# A nanobody interface with a Bacteroidota carboxypeptidase regulatory-like domain

The starting design was a 119-residue nanobody (VHH), modelled with its three binding loops, CDR1 to CDR3, lying across several strands and an adjoining loop of its target. That target was a carboxypeptidase regulatory-like domain-containing protein from Bacteroidota.

Target sequence: MKNMKMTVLALGVMTAGLFAFKGLETGSIKGTVTPADGAVKAWALSATDTLKADIMNGAFEIVNVKPGDYRLIIEAKAPYKSTAKDGVSVKDAQPTDVGEIKLDQ

Starting nanobody: QGQLVESGGGLVQPGGSLRLSCADAGSTLNSDLIAWYRQAPGKERELVARIVGDYFIHYADFVKGRFTISRDNAKSTLYLQMNSLKPEDTAMYYCARDDPNSPTLLLYWGQGTRVTVSA

Modelled complex:
């Protein structure tokens, strides 16, 4: 049995072809916050994975998100309160747009 | 440079309790994410519990209400209260923090503290 054929795929190794197929296996979570300067980071949390992205001008996109269900956390800055959105489902190779998140004080 | 130092591990009987502590000798544990992981012999390191931004706490499914993660801001210390311990909780327990200046997740690890649960 060749390791390449069993694990070519499981990888960790090499070629441009593998990168192309990996891109099709992950999605993203994107959205906006209001006010645009009220939050600093977005986090996507699943049972096994933790991902983050900076929020820039009120917009964020968390990339390389494996398909699954996530809790999205918006880490706000004073005087706004951080907030969470449950049930964010990510599908293979698709962006998931959570829309506008309005921050409370 | 800060170094995470775990303590509080030991040998305990099934059903017993332990409280793990984690201190960052070079900082105040002001990371956006702080967490406990564990690794049993021959297994991959797995998440036990995490806190994001002091507000959002997540526990792995196997915890089932037995463990509580907490943070003492005055002492810059992270805790894991472990109750109703089972033999399958035997592992090396690691504290971890996120680098808040990294645009993606970058974890720094402590050296670990051993927990052994046996009759």
């Amino acid at each position: 049995m060749k390791n390449m054929k069993m694990t070519v795929l499981a990888l960790g190794v090499m070629t441009a072809g593998l990168f192309a197929f990996k891109g099709l296996e992950t999605g993203s979570i994107k959205g906006t916050v209001t006010p645009a300067d009220g939050a600093v980071k977005a986090w996507a949390l699943s049972a096994t994975d933790t991902l983050k992205a900076d929020i820039m001008n009120g917009a964020f996109e968390i990339v390389n998100v494996k398909p699954g269900d996530y809790r999205l956390i918006i880490e706000a800055k004073a005087p706004y309160k951080s907030t969470a959105k449950d049930g964010v489902s990510v599908k293979d190779a698709q962006p998931t747009d959570v829309g506008e998140i309005k921050l409370d004080q | 440079q800060g170094q995470l130092v775990e303590s509080g591990g030991g040998l305990v009987q099934p059903g017993g309790s332990l409280r793990l502590s984690c201190a960052d000798a070079g900082s105040t544990l002001n990371s956006d994410l702080i967490a406990w992981y564990r690794q049993a012999p021959g297994k991959e390191r797995e998440l036990v519990a995490r806190i994001v931004g002091d507000y959002f706490i997540h526990y792995a499914d196997f915890v089932k209400g037995r463990f509580t993660i907490s943070r003492d801001n005055a002492k810059s210390t992270l805790y894991l209260q472990m109750n109703s311990l089972k033999p399958e909780d035997t592992a090396m327990y690691y504290c971890a923090r996120d680098d808040p200046n990294s645009p993606t997740l970058l974890l720094y690890w402590g050296q670990g503290t051993r927990v052994t649960v046996s009759a």

All structures and effects on binding were computed, and none was measured. Numbering is sequential along each chain and follows no antibody scheme.

In CDR1, D32 and L33 lay against target W43. In CDR2, R50 reached the target loop carrying S46 and T50, while V52 and F56 covered a largely nonpolar surface around target L45, I73 and A84. In CDR3, D98, D99 and S102 gathered around target K52, and L105 rested on target T50. Each candidate was compared with the baseline, meaning the best design up to that point.

## CDR3 and target K52

The first candidate changed D to N at position 98 and came out behind in the prediction. Binder D98 had lain against target W43 and formed a salt bridge with target K52. Asparagine has nearly the same shape but no charge, so losing that attraction was the likely cause. No reliable pose emerged to confirm this, and the starting design remained the baseline.

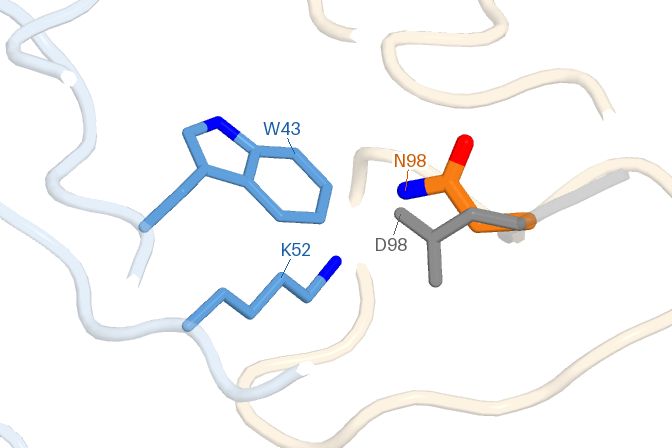
D to N at position 98, laid onto the earlier pose, with the old side chain gray, the new one orange, and target W43 and K52 blue. In every panel, a dashed line is a polar contact in that particular model; the description keeps to bonds found in a majority of the models.

With D to Y at position 98, computed binding went down sharply. The model could not place this nanobody with confidence. Tyrosine cannot form a salt bridge, and its ring may also have been hard to fit where a short side chain had met target W43 and K52.

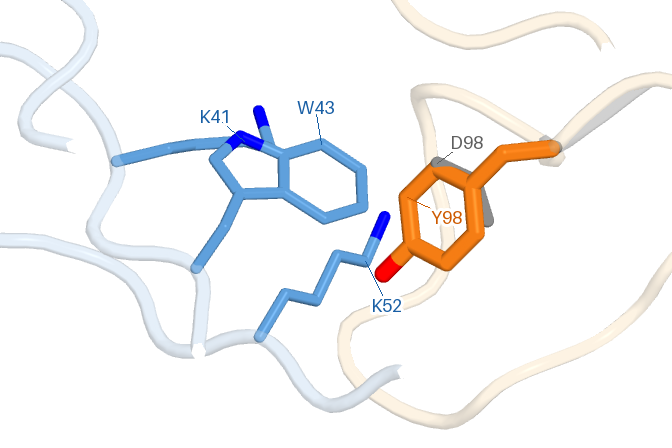
D to Y at position 98, laid onto the earlier pose beside target K41, W43 and K52.

The replacement of D to V at position 98 was predicted to be strongly deleterious. The binding arrangement was again uncertain. Valine is compact, so bulk alone seemed an unlikely explanation: what asparagine, tyrosine and valine all lacked was a negative charge to pair with target K52.

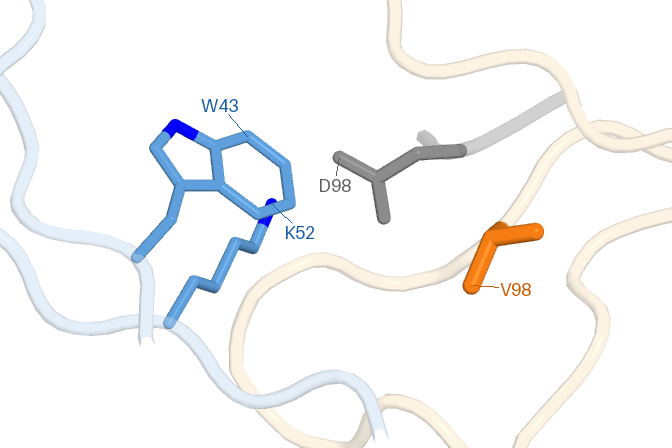
D to V at position 98, laid onto the earlier pose beside target W43 and K52.

Combining F to L at position 56 with D to Q at position 98 gave much lower predicted affinity. The ring of binder F56 had spanned target I73, S82, T83 and A84. Leucine offers less surface for that patch, and glutamine removed the charge facing target K52. Either could have mattered, and there was no dependable pose to inspect.

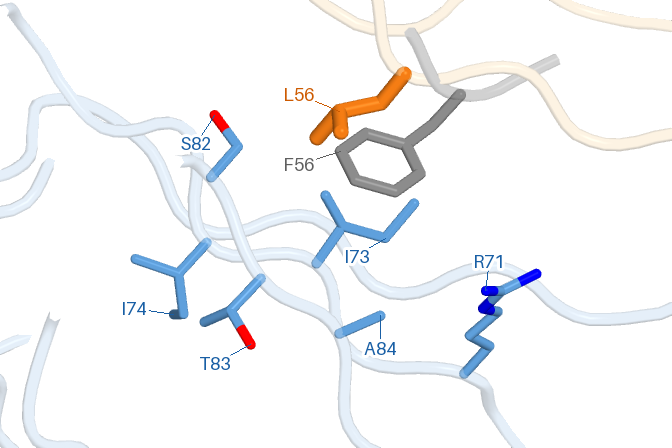
F to L at position 56, with target residues including I73, S82, T83 and A84.

## CDR2 and its neighbours across the target surface

A candidate carrying R to K at position 50 and L to Y at position 105 was predicted to diminish binding. Binder R50 had leaned on target L45 and hydrogen-bonded to target T50 and the S46 backbone, while binder L105 had also touched T50. The new contacts could not be assigned reliably. Lysine keeps the positive charge but lacks arginine's broad spread of hydrogen-bond donors, and tyrosine needs more room than leucine, so both replacements were plausible causes.

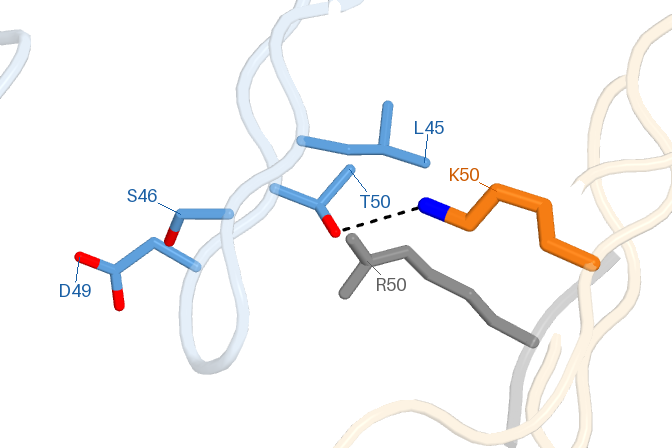
R to K at position 50, near target L45, S46, D49 and T50.

Together, G to L at position 53 and F to Y at position 56 were predicted to boost binding greatly. Binder G53 had made no consistent contact, whereas L53 lay against target E75. Binder Y56 kept an aromatic ring on target I73 and A84, though it no longer packed against S82 and T83. Nearby, binder H58 gained a hydrogen bond to the backbone of target A47.

Leucine may have filled empty space, since even glutamate has a hydrocarbon stretch to pack against, but its contribution could not be separated from the tyrosine's. Both replacements entered the baseline.

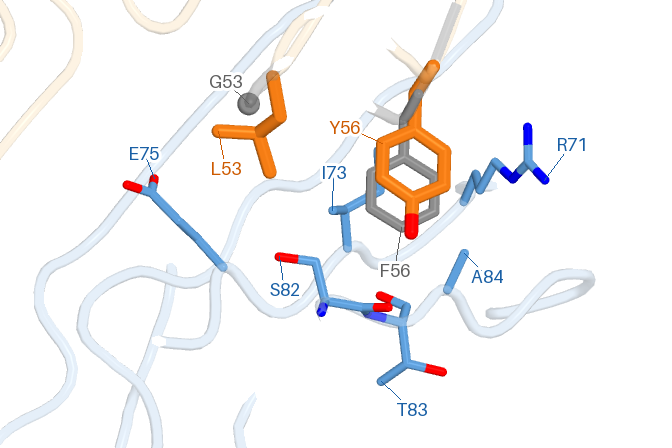
G to L at position 53 and F to Y at position 56, with target residues including I73, E75 and A84.

The next candidate paired D to N at position 32 with D to E at position 99, and it came out ahead in the prediction. Binder D32 had held a negative charge close to that of target E75. N32 stayed against target W43 and hydrogen-bonded to E75, plausibly turning a repulsion into an attraction. Binder E99 kept the backbone hydrogen bond that D99 had made to target K52.

Elsewhere, binder V52 gained contact with target I73, while the hydrogen bonds from binder H58 to target A47 and from the binder P100 backbone to target K41 disappeared. Position 32 offered the clearer explanation, although neither replacement was tested alone. Both were carried forward.

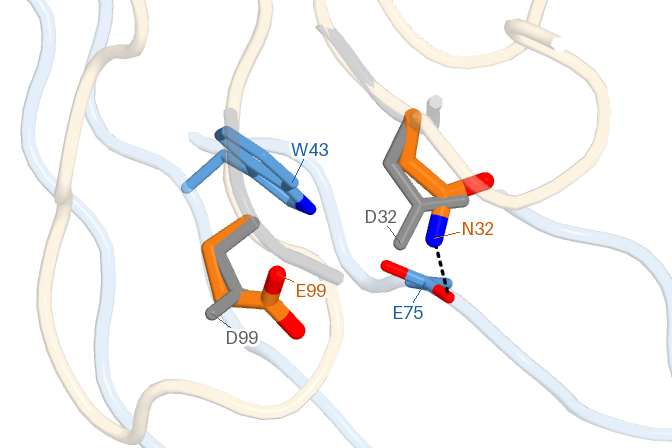
D to N at position 32 and D to E at position 99, with the old binder laid onto the new pose and target W43 and E75 shown.

## Around the target loop from S46 to T50

Computed binding fell steeply with R to S at position 50 and T to L at position 104. Binder R50 had packed against target L45 and T50 and hydrogen-bonded to the loop. The much shorter serine only grazed L45, and a new contact between binder H58 and that leucine evidently did not compensate. Position 104 merely brushed target K52 before and after, which made the missing arginine the likelier cause. The baseline was kept.

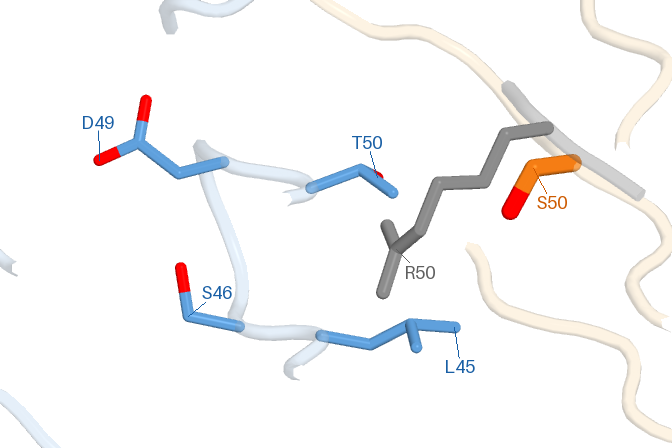
R to S at position 50, beside target L45, S46, D49 and T50.

Changing H to F at position 58 and L to W at position 105 left the candidate far behind in the prediction. Binder F58 touched target A47, as the histidine had, but W105 lay on target L51 where L105 had lain on T50. Binder Y56 also gained hydrogen bonds to the backbone of target S82 and T83. The large indole may not have fitted the leucine's site, though a cost at position 58 could not be excluded.

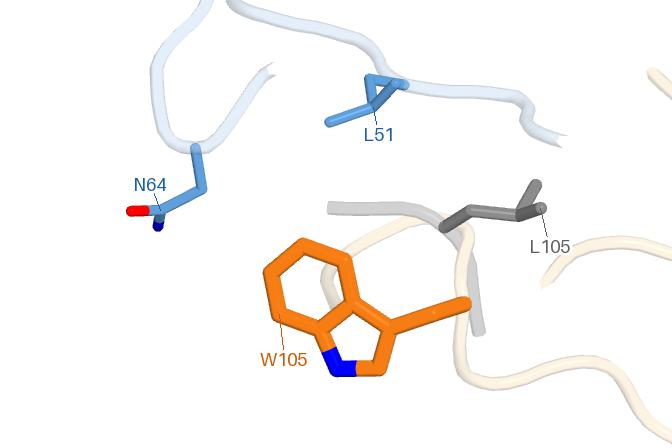
L to W at position 105, with the old binder laid onto the new pose and target L51 and N64 shown.

The replacement of L to F at position 106 was predicted to be neutral. Neither side chain kept any regular contact with the target, which was consistent with a position outside the interface. The baseline retained L106.

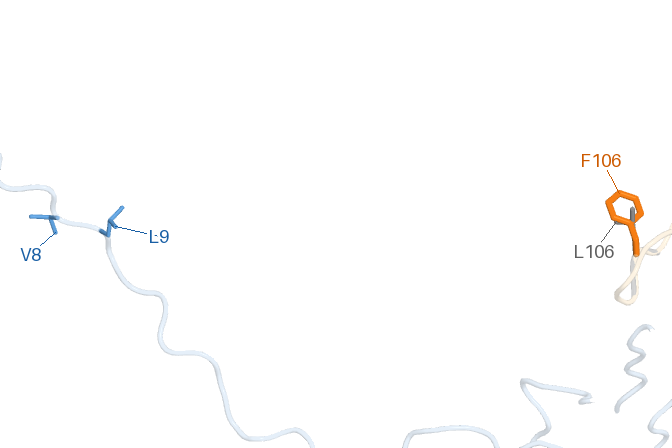
L to F at position 106, with target V8 and L9.

## CDR3 beside target W43, T50 and K52

Predicted affinity was much lower for N to D at position 32 combined with D to N at position 98. Binder D32 formed a salt bridge with target K41 but again sat near the like charge of E75. Binder N98 lost the salt bridge to target K52 and made only glancing contact with it and W43.

The backbone hydrogen bond from binder E99 to target K52 also vanished, as did the contact of binder V52 with target I73, while the hydrogen bonds of binder H58 and P100 returned. The result agreed with the earlier cost of N98 alone, and the repulsion at position 32 may have added to it.

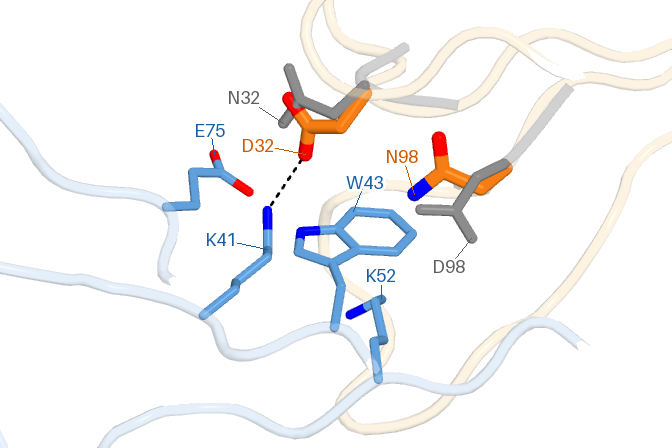
N to D at position 32 and D to N at position 98, with target K41, W43, K52 and E75.

A candidate with D to Y at position 98 and Y to L at position 108 came out far behind in the prediction. Binder Y98 lay against target W43, but the salt bridge was gone and the nanobody sat differently. Binder E99 and S102 lost their backbone hydrogen bonds to target K52, and binder L105 left target T50. Position 108 had no lasting contact in either form. These changes suggested that D98 helped hold the surrounding loop in place on the target.

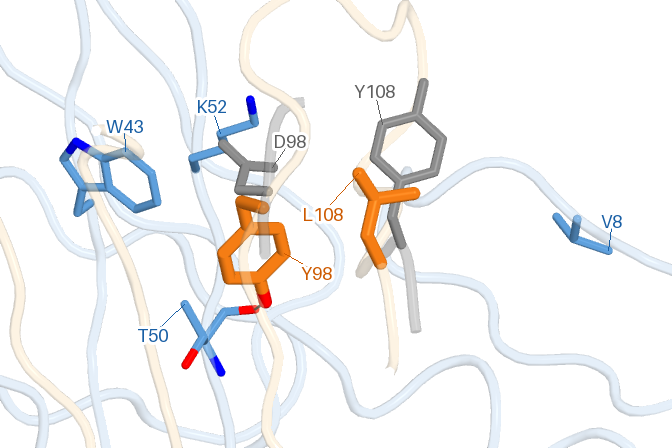
D to Y at position 98 and Y to L at position 108, with target V8, W43, T50 and K52.

On its own, L to Y at position 105 was predicted to diminish binding greatly. Like the tryptophan before it, the tyrosine met target L51 instead of T50. The nanobody moved on the target, and binder D98 gained contact with target W43. The similar behaviour of the two rings suggested that the site beside T50 suited a smaller, aliphatic side chain.

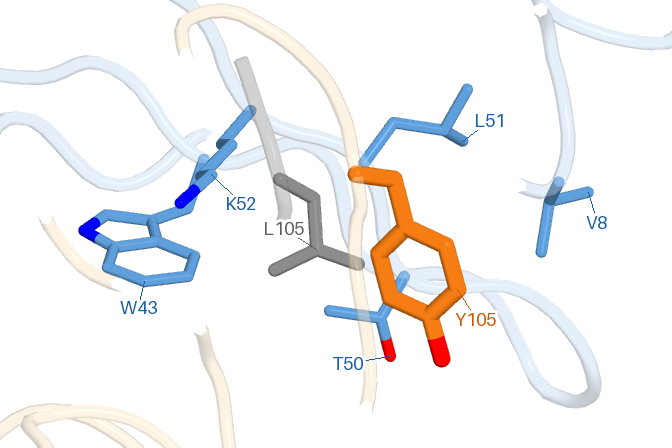
L to Y at position 105, with target residues including T50, L51 and K52.

## The CDR1 and CDR2 face

Computed binding went down markedly with R to W at position 50. Tryptophan still covered target L45 but made none of the arginine's hydrogen bonds to target S46 and T50, and binder H58 lost contact with target A47. Binder Y56 gained hydrogen bonds to the target S82 and T83 backbone, and binder D98 met target W43, apparently to little avail. Bulk therefore seemed no substitute for arginine's polar grip on the loop.

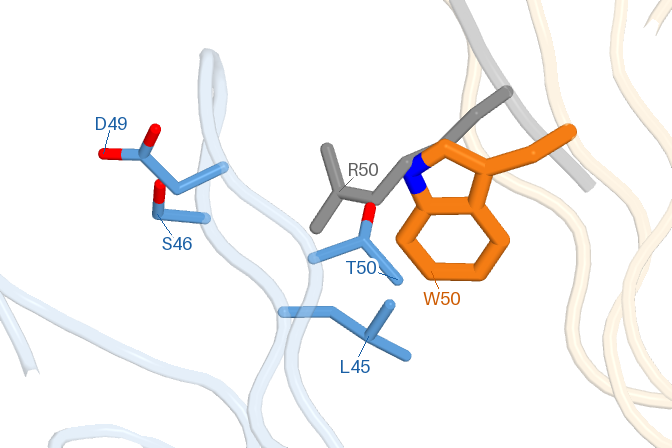
R to W at position 50, facing target L45, S46, D49 and T50.

Changing Y to M at position 56 was predicted to be highly deleterious. Methionine kept the contact with target I73 but not with A84, and binder V52 came away from target W43 and I73. A flat, rigid ring probably covered this patch, and supported the neighbouring packing, better than a flexible chain could.

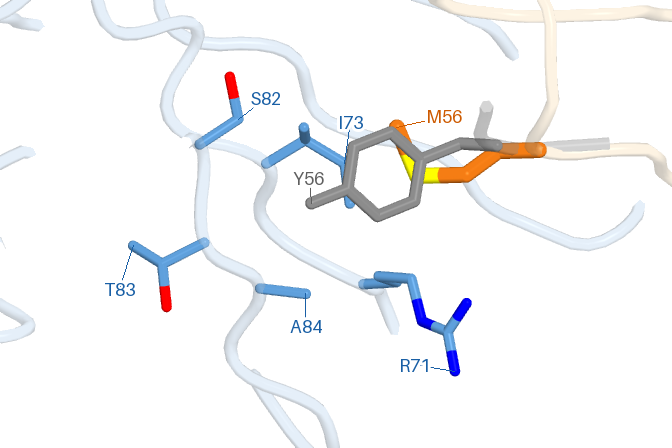
Y to M at position 56, with target R71, I73, S82, T83 and A84.

For L to K at position 33 together with E to D at position 99, predicted affinity was far lower. Binder L33 had nestled against target W43 and T50, and binder E99 had bonded to target K52 through its backbone. The candidate yielded no trustworthy pose. Because D99 had made the same bond in earlier designs, suspicion fell mainly on the lysine, which would put a charge in a largely nonpolar contact.

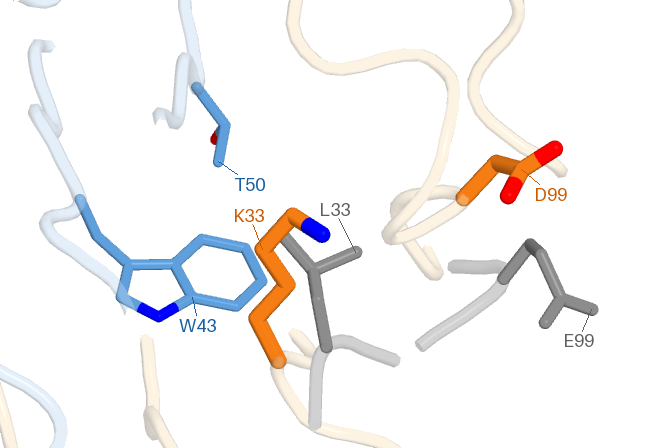
L to K at position 33 and E to D at position 99, with target W43 and T50.

The replacement of H to S at position 58 was predicted to be beneficial. Binder H58 had rested on target A47, whereas serine only skimmed target L45. These contacts did not explain the gain, although a smaller side chain may have eased crowding beside the loop. S58 was carried into the baseline.

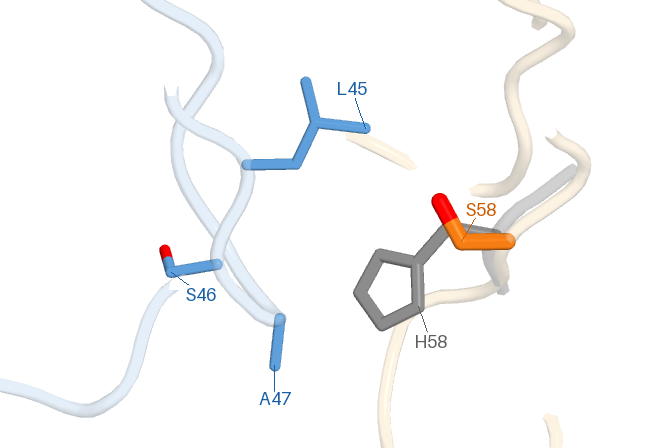
H to S at position 58, near target L45, S46 and A47.

## The whole interface

The candidate carrying S58 was the best overall, with predicted affinity far higher than that of the starting design. It combined D to N at position 32, G to L at position 53, F to Y at position 56, H to S at position 58 and D to E at position 99. Its interface was modelled with confidence. In it, binder R50 also hydrogen-bonded to the backbone of target D49, and the binder's framework residue L47 touched target T48.

Final nanobody: QGQLVESGGGLVQPGGSLRLSCADAGSTLNSNLIAWYRQAPGKERELVARIVLDYYISYADFVKGRFTISRDNAKSTLYLQMNSLKPEDTAMYYCARDEPNSPTLLLYWGQGTRVTVSA

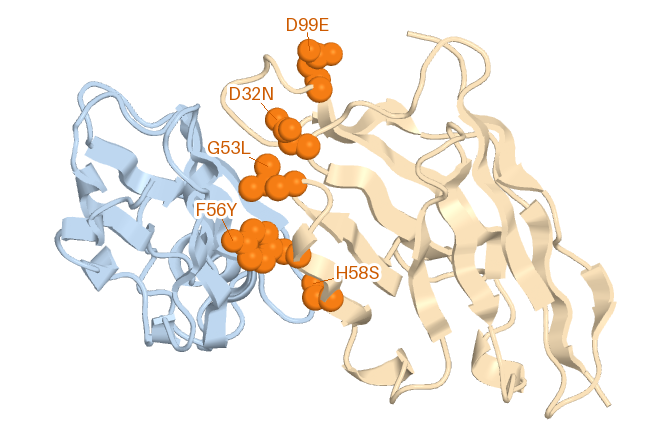
The final complex, with the target pale blue, the binder pale orange, and side chains that differ from the start as orange spheres.

## What this target wants from a binder

The predictions favored two polar anchors. One was an aspartate at binder position 98, paired with target K52 and supported by backbone hydrogen bonds from positions 99 and 102. The other was an arginine at position 50, long enough to lie along target L45 and hydrogen-bond to the loop beyond it.

Around these anchors, they favored aliphatic side chains at binder positions 33 and 52 against target W43, leucine at 105 against target T50, and an aromatic ring at 56 over target I73 and A84. Near target E75, the preferred designs carried a neutral hydrogen-bond donor at 32 and leucine at 53, although each arrived alongside another replacement. Serine was preferred to histidine at 58, and position 106 accepted either leucine or phenylalanine.

The predictions argued against removing the charge at 98, giving up the arginine at 50, putting a large ring at 105 or trading the ring at 56 for a flexible chain. On the less direct evidence of paired replacements, they also disfavored a positive charge at 33 and a negative charge at 32, beside target E75.